Interviewer: The target is a zinc finger CHC2-type domain-containing protein from a Gammaproteobacteria bacterium, possibly just one domain of it.

Its sequence: MSLAPIPQEFINELLARVDIVQLIDARVPLRKKGKNYIACCPFHAEKTPSFTVTPEKQFYYCFGCSVGGNALSFLMEYEKLSFVEAVYTSSATSKTSRI

The starting nanobody, numbered sequentially along the chain: QVQLQESGGGLVQAGGSLRLSCAASGGTSGIDVMGWFRQAPGKEREFVAASNKSAGYTYYADSVRGRFTISRDNAKNTVYLEMNSLKPEDTAVYYCAAASFLASRPKDPRSYDFWGQGTQVTVSS

Modelled complex:
């Protein structure tokens, strides 16, 4: 995958400003569990929640199917967005946005 | 553009240890996930281990958990695989692979954009 049209520095700053917990919770309702948030994974079928969002790392991970990533990869997987569409969608979202 | 150089393969007795290295060079700024796959003759390439730089997560296949350790030196864009307690079934060509920080399925070989040439590991009984 080429990132040449969008500078890496811009991508890094975008990810630093987006709160992955708020972004995911708006789409997949999360429940707090200790320091993390959990839900049943949106990417495979399960009854026991194994989809974990870690605020400290700003990263999601599913212990059931091993999918994981940052806010941009989540949008691409969940909303079937292209990279450019995911950048636009996450740029419109701020940490002050309400869930 | 990204080039991966593997080293450290060879012949070793069962129960022994080897350390594989893979250095990435060329346009590496978007690379986040580096890992190892292996392929024995007549089999499909299978996942071994991976590590991402941004979150520090490590991933292991069940068959190697507890015996293999992946680590990386981010200053050198290098990933290492320390293989201990080697078994004859670990015999394979080991491939280094790299993916961008947009990859979300590190155990799936289709997530990886760049591949090394492979290094042979042979474990004799």
């Amino acid at each position: 995958m080429s990132l040449a049209p969008i500078p890496q520095e811009f991508i890094n700053e975008l990810l630093a400003r987006v709160d992955i917990v708020q972004l995911i919770d708006a789409r997949v309702p999360l429940r707090k569990k200790g320091k993390n948030y959990i839900a049943c994974c949106p990417f495979h079928a399960e009854k026991t929640p194994s989809f974990t969002v870690t605020p400290e790392k700003q990263f999601y991970y599913c212990f059931g199917c091993s999918v994981g990533g940052n806010a941009l990869s989540f949008l691409m997987e969940y909303e079937k967005l292209s990279f450019v569409e995911a950048v636009y969608t996450s740029s419109a979202t701020s940490k002050t946005s309400r869930i | 553009q990204v080039q991966l150089q593997e080293s450290g393969g060879g012949l070793v007795q069962a129960g022994g240890s080897l350390r594989l290295s893979c250095a990435a060079s060329g346009g590496t700024s978007g690379i986040d996930v580096m890992g190892w796959f292996r392929q024995a003759p007549g089999k499909e390439r299978e996942f071994v281990a991976a590590s991402n730089k941004s979150a520090g997560y490590t991933y292991y296949a069940d068959s190697v958990r507890g015996r293999f350790t992946i680590s990386r030196d981010n200053a050198k864009n290098t990933v290492y695989l320390e293989m201990n307690s080697l078994k004859p079934e670990d015999t394979a060509v080991y491939y280094c692979a790299a993916a961008s920080f947009l990859a979300s399925r590190p155990k799936d070989p289709r997530s990886y954009d760049f591949w090394g040439q492979g290094t042979q590991v042979t474990v004799s009984s």

How does it sit?

Designer: The binder's CDR2 lies against the target's Lys57 and its strand residues Phe59 and Tyr61. CDR3 reaches another strand, Ser66 to Gly68, and helical residues including Ile11, Met76, Glu77 and Phe83. All structures and outcomes here are computed predictions, not measurements.

Interviewer: Take S104I in CDR3. Ser104 hydrogen-bonds to the target's Glu77, packs against it, and pairs backbones with Gly68. Would the substitution compromise the hold?

Designer: Yes, severely, the prediction says. No reliable pose emerges. Isoleucine lacks serine's hydroxyl, but the contacts don't establish that as the cause.

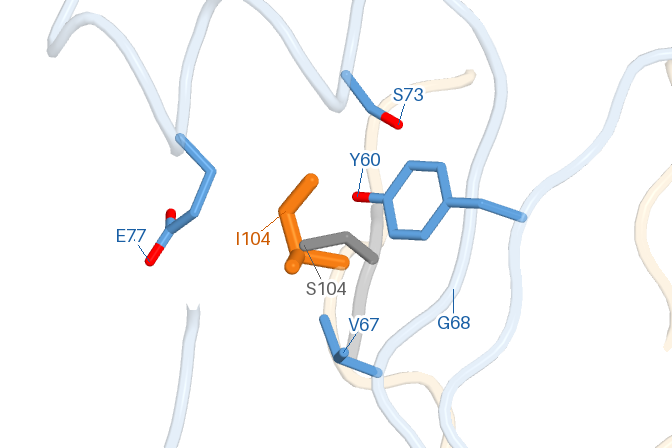
S104I near the target's Val67, Gly68 and Glu77, with the old side chain gray, the new one orange and target residues blue. The close-ups each come from a single predicted structure, whose polar contacts are dashed; the discussion ignores those that don't recur across predictions.

Interviewer: Now G30I with S104R. Gly30, in CDR1, grazes the target's Leu3 and Gln8, and Ser104 bonds to Gly68 and Glu77. How does this variant compare?

Designer: Predicted binding is far weaker, with no dependable placement. Arginine may be too long for position 104, though either substitution could be responsible.

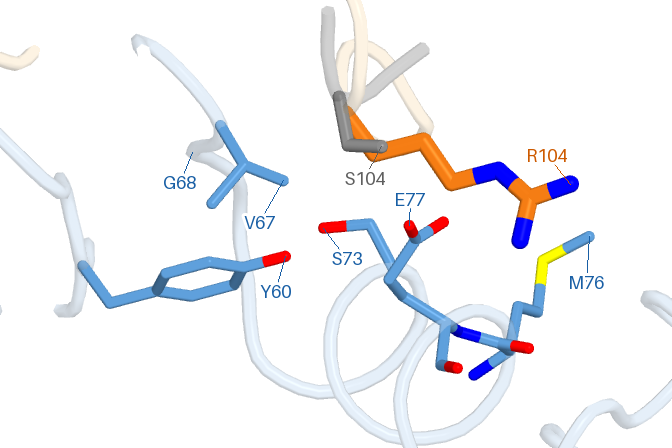
S104R beside the target's Gly68, Met76 and Glu77.

Interviewer: The binder's Tyr57 rests on the target's Lys57, Phe59 and Tyr61, while Arg105 packs against Val67 and forms a salt bridge with Glu77. Does Y57R with R105N disrupt association?

Designer: Yes, heavily in the model, which finds no convincing pose. Removing an aromatic ring and a charge pair together may strip support from both loops.

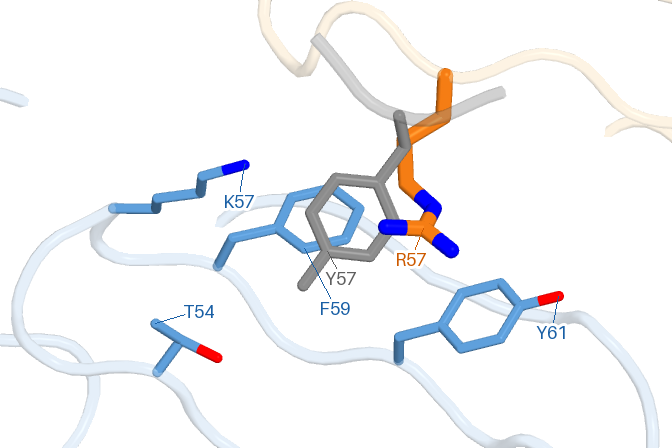
Y57R with the target's Lys57, Phe59 and Tyr61.

Interviewer: In CDR2, Ala55 touches the target's Phe59, and Tyr59 touches its Tyr61. Would A55F plus Y59F loosen the grip?

Designer: It would probably loosen greatly, and the pose becomes uncertain. A ring may not fit where alanine's methyl sits, but the lost hydroxyl could also matter.

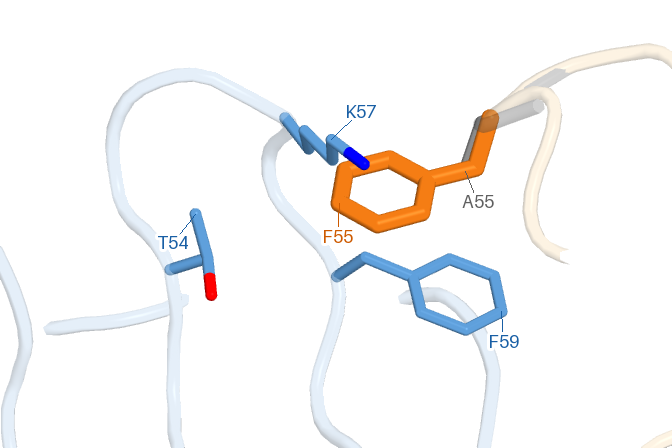
A55F, laid onto the earlier pose, near the target's Lys57 and Phe59.

Interviewer: The binder's Leu102 nestles against the target's Leu72, Met76 and Phe83. How does L102Y bind?

Designer: More weakly than the working design, by prediction, and without a trustworthy pose. That greasy helical patch may suit leucine better than a longer, rigid ring with a polar tip.

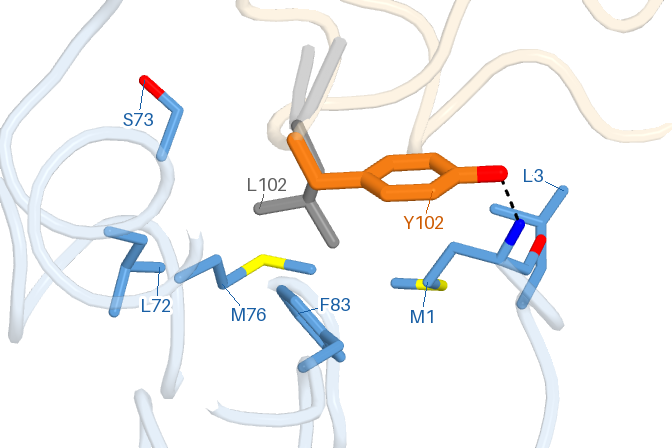
L102Y among the target's Leu72, Met76 and Phe83.

Interviewer: Next is G30R with Y59W. Gly30 only brushes the target's Leu3 and Gln8, and the binder's Tyr59 leans on Tyr61. Is association disrupted?

Designer: No, it is predicted to improve, and this becomes the working design. Arg30 hydrogen-bonds to the target's Gln8 and the backbone of Ile6. Trp59 spreads over the target's Phe59, Tyr61 and Ser66, and bonds to Ser66's backbone. The binder's Ser104 stops packing against Glu77. Both larger side chains plausibly reach surface that was out of range, though their shares can't be separated.

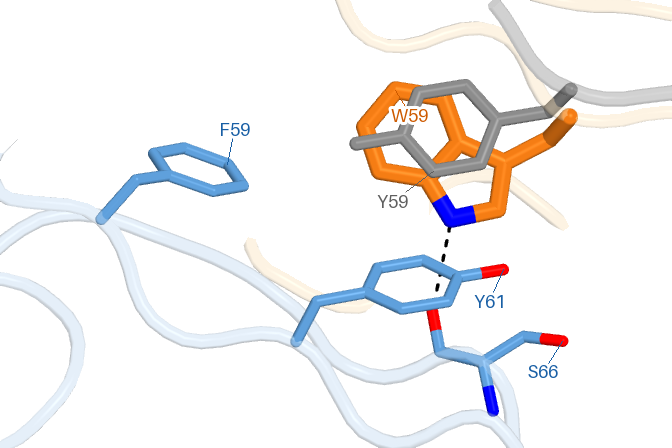
Y59W against the target's Phe59, Tyr61 and Ser66.

Interviewer: The binder's Phe101 now sits on the target's Ile11 and Phe83, with a backbone hydrogen bond to Asn70. Would F101L compromise the hold?

Designer: Very likely, and badly; the model can't settle on a pose. Leucine is hydrophobic too, so the site may need phenylalanine's size and flat shape.

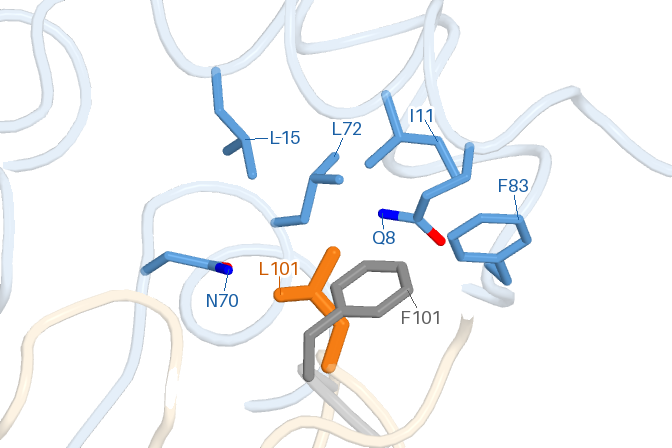
F101L near the target's Ile11, Asn70 and Phe83.

Interviewer: What about A55K with R105E? Ala55 touches the target's Phe59 and bonds through its backbone to Lys57, while Arg105 contacts Val67 and pairs with Glu77.

Designer: Computed binding is far weaker, with no credible placement. The pair could put like charges together twice, glutamate by the target's Glu77 and lysine by its Lys57.

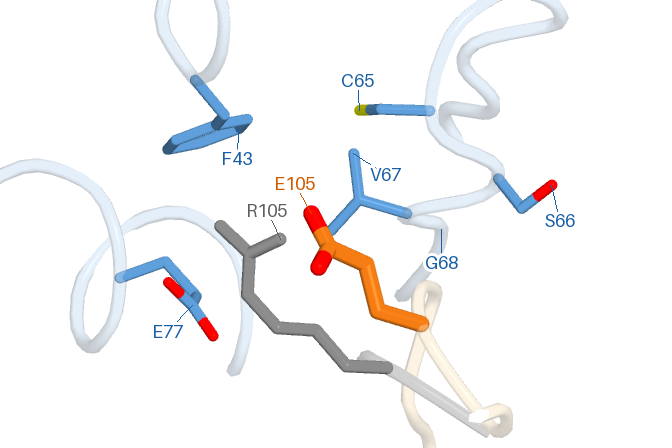
R105E, laid onto the earlier pose, near the target's Val67 and Glu77.

Interviewer: Does F101H with S104G disrupt association? Phe101 contacts the target's Ile11, Phe83 and Asn70, and Ser104 bonds to Gly68 and Glu77.

Designer: Yes, the predicted disruption is large, and no firm pose remains. Histidine brings polarity to a hydrophobic site and glycine may loosen the loop; either could be the cause.

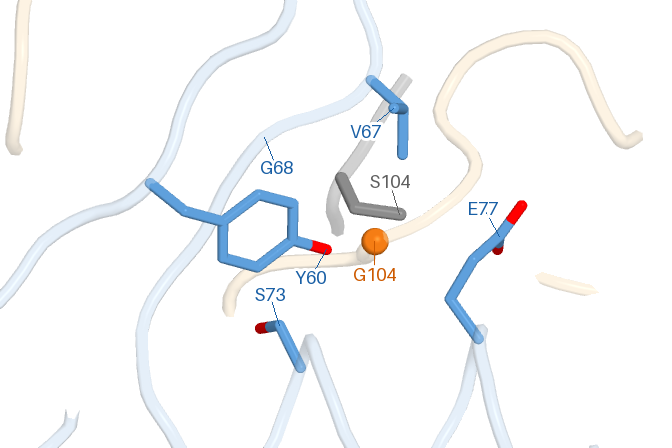
S104G beside the target's Val67, Gly68 and Glu77.

Interviewer: The binder's Tyr57 still lies on the target's Lys57, Phe59 and Tyr61. Would Y57F weaken the hold?

Designer: Unlikely; the hold is predicted to tighten, so the substitution is carried forward. Phe57 keeps the target's Phe59 and Tyr61 and lets go of Lys57. The ring seems to do the useful work, and dropping the hydroxyl may spare the cost of partly burying a polar group.

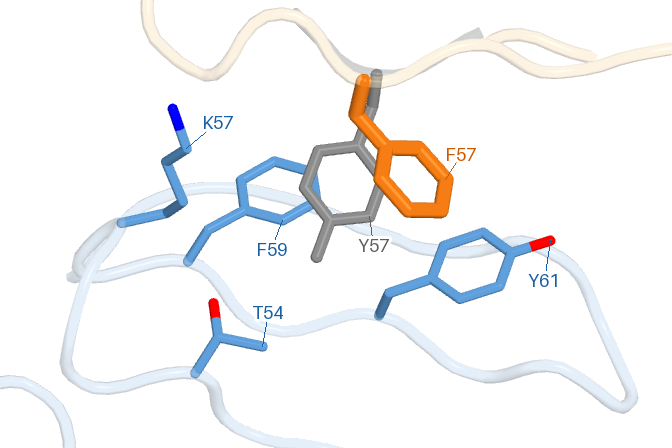
Y57F with the target's Lys57, Phe59 and Tyr61.

Interviewer: The binder's Ser29 skims the target's Gln8, and Asn52 skims its Phe59. How does S29F with N52I compare?

Designer: It is modelled as binding far more weakly, with no reliable pose. Such light contacts don't explain that; these residues may help shape their loops.

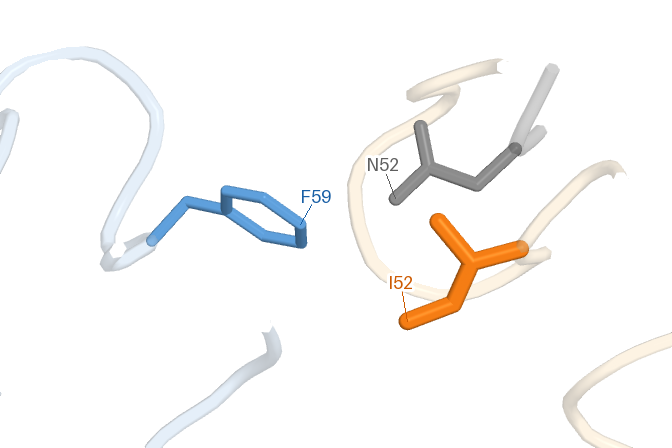
N52I next to the target's Phe59.

Interviewer: Ser104 still bonds to the target's Gly68 and Glu77. Does S104E interfere with association?

Designer: Yes, strongly in the prediction, leaving the placement unresolved. A carboxylate beside the target's Glu77 would probably be repelled.

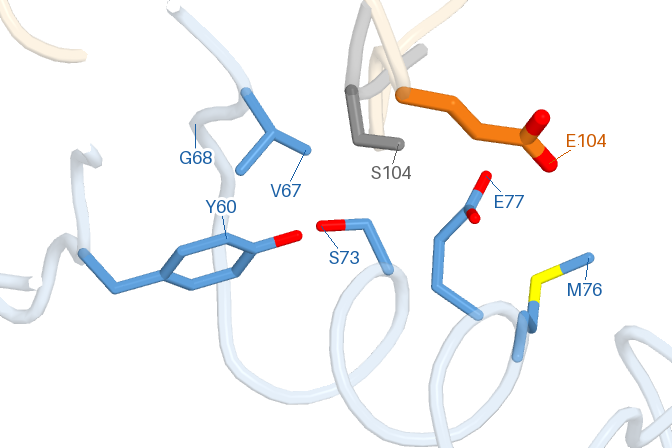
S104E, laid onto the earlier pose, near the target's Gly68 and Glu77.

Interviewer: Would S104T, replacing that same serine between the target's Gly68 and Glu77, compromise the hold?

Designer: Unlikely; the predicted hold stays about the same, and the working design keeps serine. Thr104 preserves the hydrogen bonds and adds packing against Gly68. There appears to be room for a branched side chain, though the extra methyl brings no clear gain.

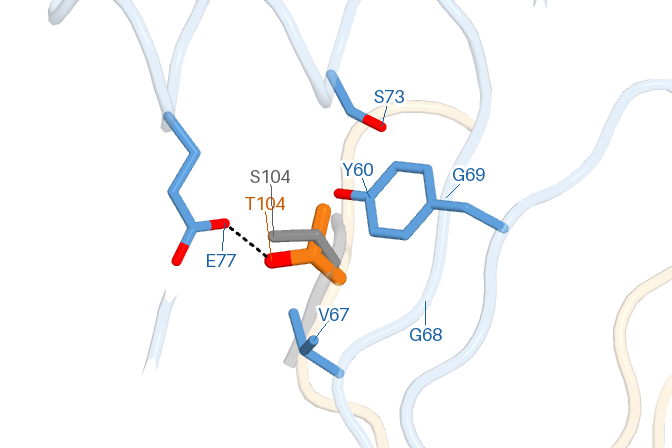
S104T with the target's Gly68 and Glu77.

Interviewer: Consider N52G with F57I. The binder's Asn52 lightly touches the target's Phe59, and Phe57 covers that residue and Tyr61. How does it bind?

Designer: Far more weakly than the working design, the model suggests, and no pose is convincing. Isoleucine may cover the aromatic patch poorly, or glycine may make CDR2 too flexible.

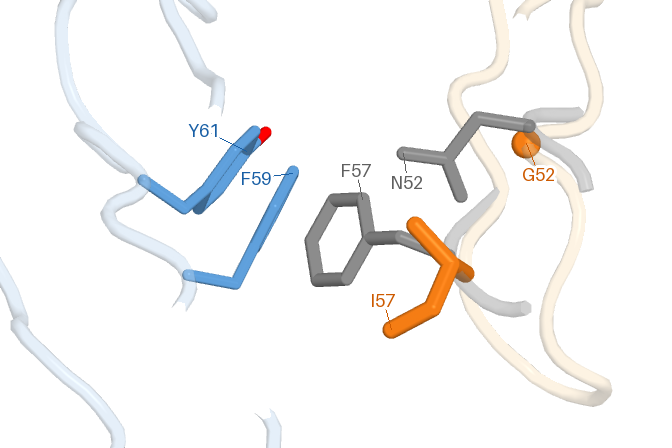
F57I and N52G, laid onto the earlier pose, by the target's Phe59 and Tyr61.

Interviewer: F101Y adds a hydroxyl to the binder ring that sits on the target's Ile11 and Phe83, where the backbone bonds to Asn70. Is association disrupted?

Designer: Yes, greatly, as computed. Tyr101 merely grazes the target's Gln8, Asn70 and Ser73, losing both the packing and the backbone bond. Taken with leucine's result, this suggests a snug hydrophobic site with no place for a hydroxyl.

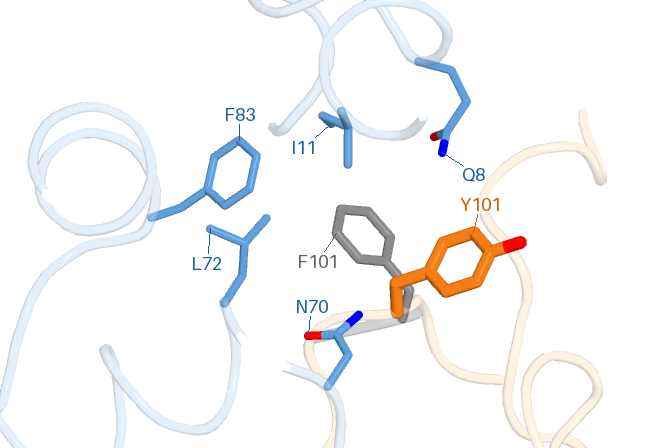
F101Y among the target's Gln8, Ile11, Asn70 and Phe83.

Interviewer: The binder's Phe57 lies on the target's Phe59 and Tyr61, and Leu102 on Met76 and Phe83. Would F57H with L102A loosen the hold?

Designer: Yes, it is expected to loosen. His57 keeps the same partners, but Ala102 touches only the target's Ser73. Elsewhere, the binder's Arg30 gains packing against Pro5 and Trp59 against Gly68. Losing leucine's hydrophobic contact is a plausible cause, although histidine may contribute.

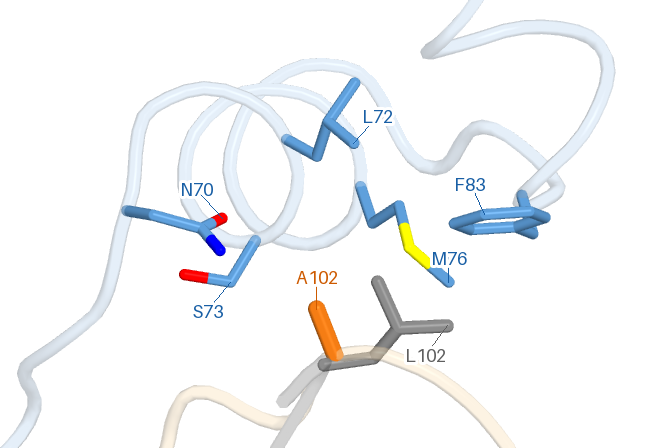
L102A near the target's Ser73, Met76 and Phe83.

Interviewer: Now T58S with S104I. The binder's Thr58 has no consistent target contact, and Ser104 bonds to Gly68 and Glu77. How does this compare with the working design?

Designer: It is predicted to bind far more tightly, and both substitutions are kept. Ile104 retains the backbone bond to the target's Gly68 and packs against Val67 and Glu77, while Ser58 makes no lasting contact. Nonpolar packing may more than repay the lost hydrogen bond. Yet S104I alone fared very poorly in the starting design, so its effect seems to depend on Ser58, the earlier substitutions, or both. This step can't tell us which.

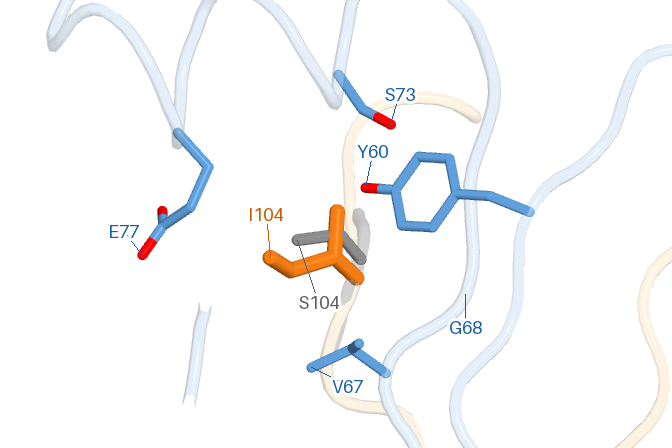
S104I against the target's Val67, Gly68 and Glu77.

Interviewer: The binder's Asn52 still makes only glancing contact with the target's Phe59. Does N52L disrupt association?

Designer: Yes, sharply in the prediction, with no dependable pose. Every variant replacing this asparagine has fared very poorly, and here it changes alone. It may support the loop's shape, since its target contact explains little.

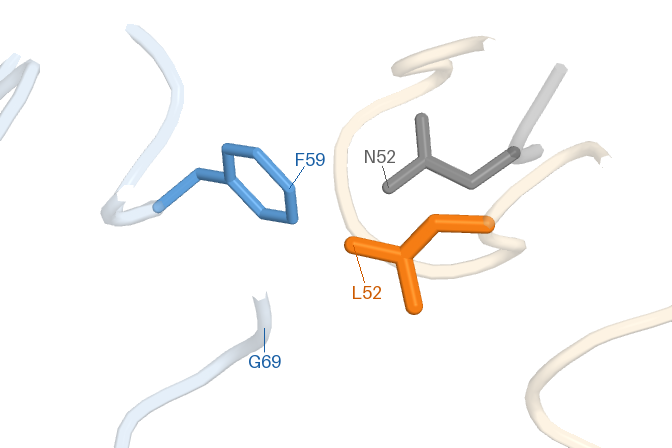
N52L near the target's Phe59 and Gly69.

Interviewer: Would F57W with I104Y compromise the hold? The binder's Phe57 covers the target's Phe59 and Tyr61, while Ile104 meets Val67, Gly68 and Glu77.

Designer: Probably, and by a lot; the predicted placement is unreliable. Both replacements are bulkier, and either might crowd its site.

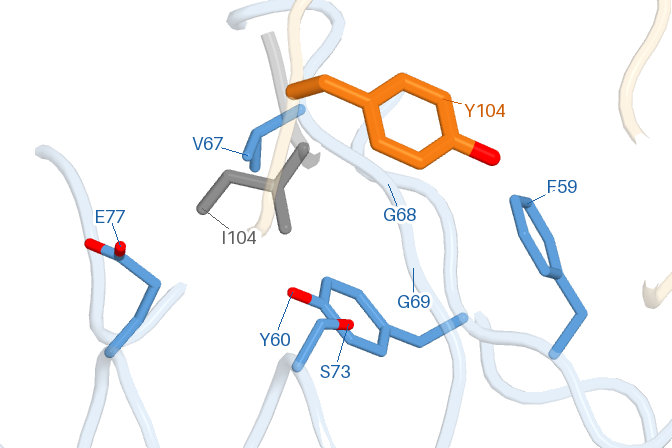
I104Y near the target's Val67, Gly68 and Glu77.

Interviewer: Which design comes out best overall?

Designer: The one carrying G30R, Y57F, T58S, Y59W and S104I. Its predicted binding is far better than the start's, and its modelled interface is confident.

Its sequence: QVQLQESGGGLVQAGGSLRLSCAASGGTSRIDVMGWFRQAPGKEREFVAASNKSAGFSWYADSVRGRFTISRDNAKNTVYLEMNSLKPEDTAVYYCAAASFLAIRPKDPRSYDFWGQGTQVTVSS

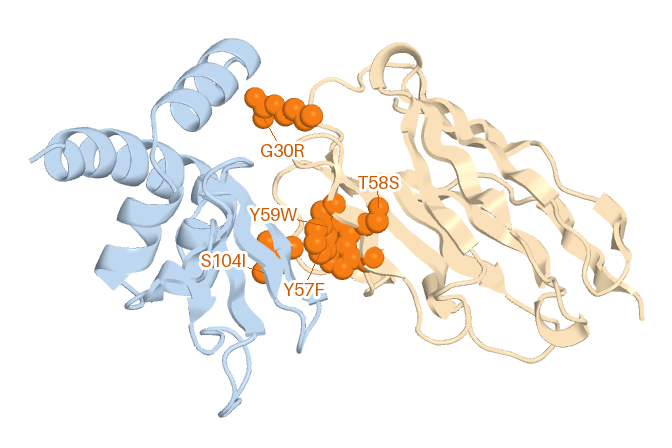
The whole final complex, with the target pale blue, the binder pale orange and side chains that differ from the start as orange spheres.

Interviewer: So what does this target want from a binder?

Designer: The predictions favor hydrophobic coverage of two patches. On the target's helices, the binder's Phe101 meets Ile11 and Phe83, and Leu102 meets Met76 and Phe83. On the strands, they favor phenylalanine at binder position 57, over the target's Phe59 and Tyr61, with Trp59 reaching Ser66 and a small Ala55 alongside.

Between the patches, position 104 pairs backbones with the target's Gly68. Serine and threonine do about equally well there, and isoleucine suits the final combination. Polar contacts complete the modelled interface: the binder's Arg30 with Ile6 and Gln8, Arg105 with Glu77, and Lys107 with Ser66. Support for Arg30, Ala55, Trp59 and Arg105 comes only from paired substitutions, and Lys107 is untested.

The predictions argue against negative charge near the target's Glu77, very large side chains at binder position 104, smaller or more polar ones at 101, tyrosine at 102, and replacing Asn52, however little it seems to touch.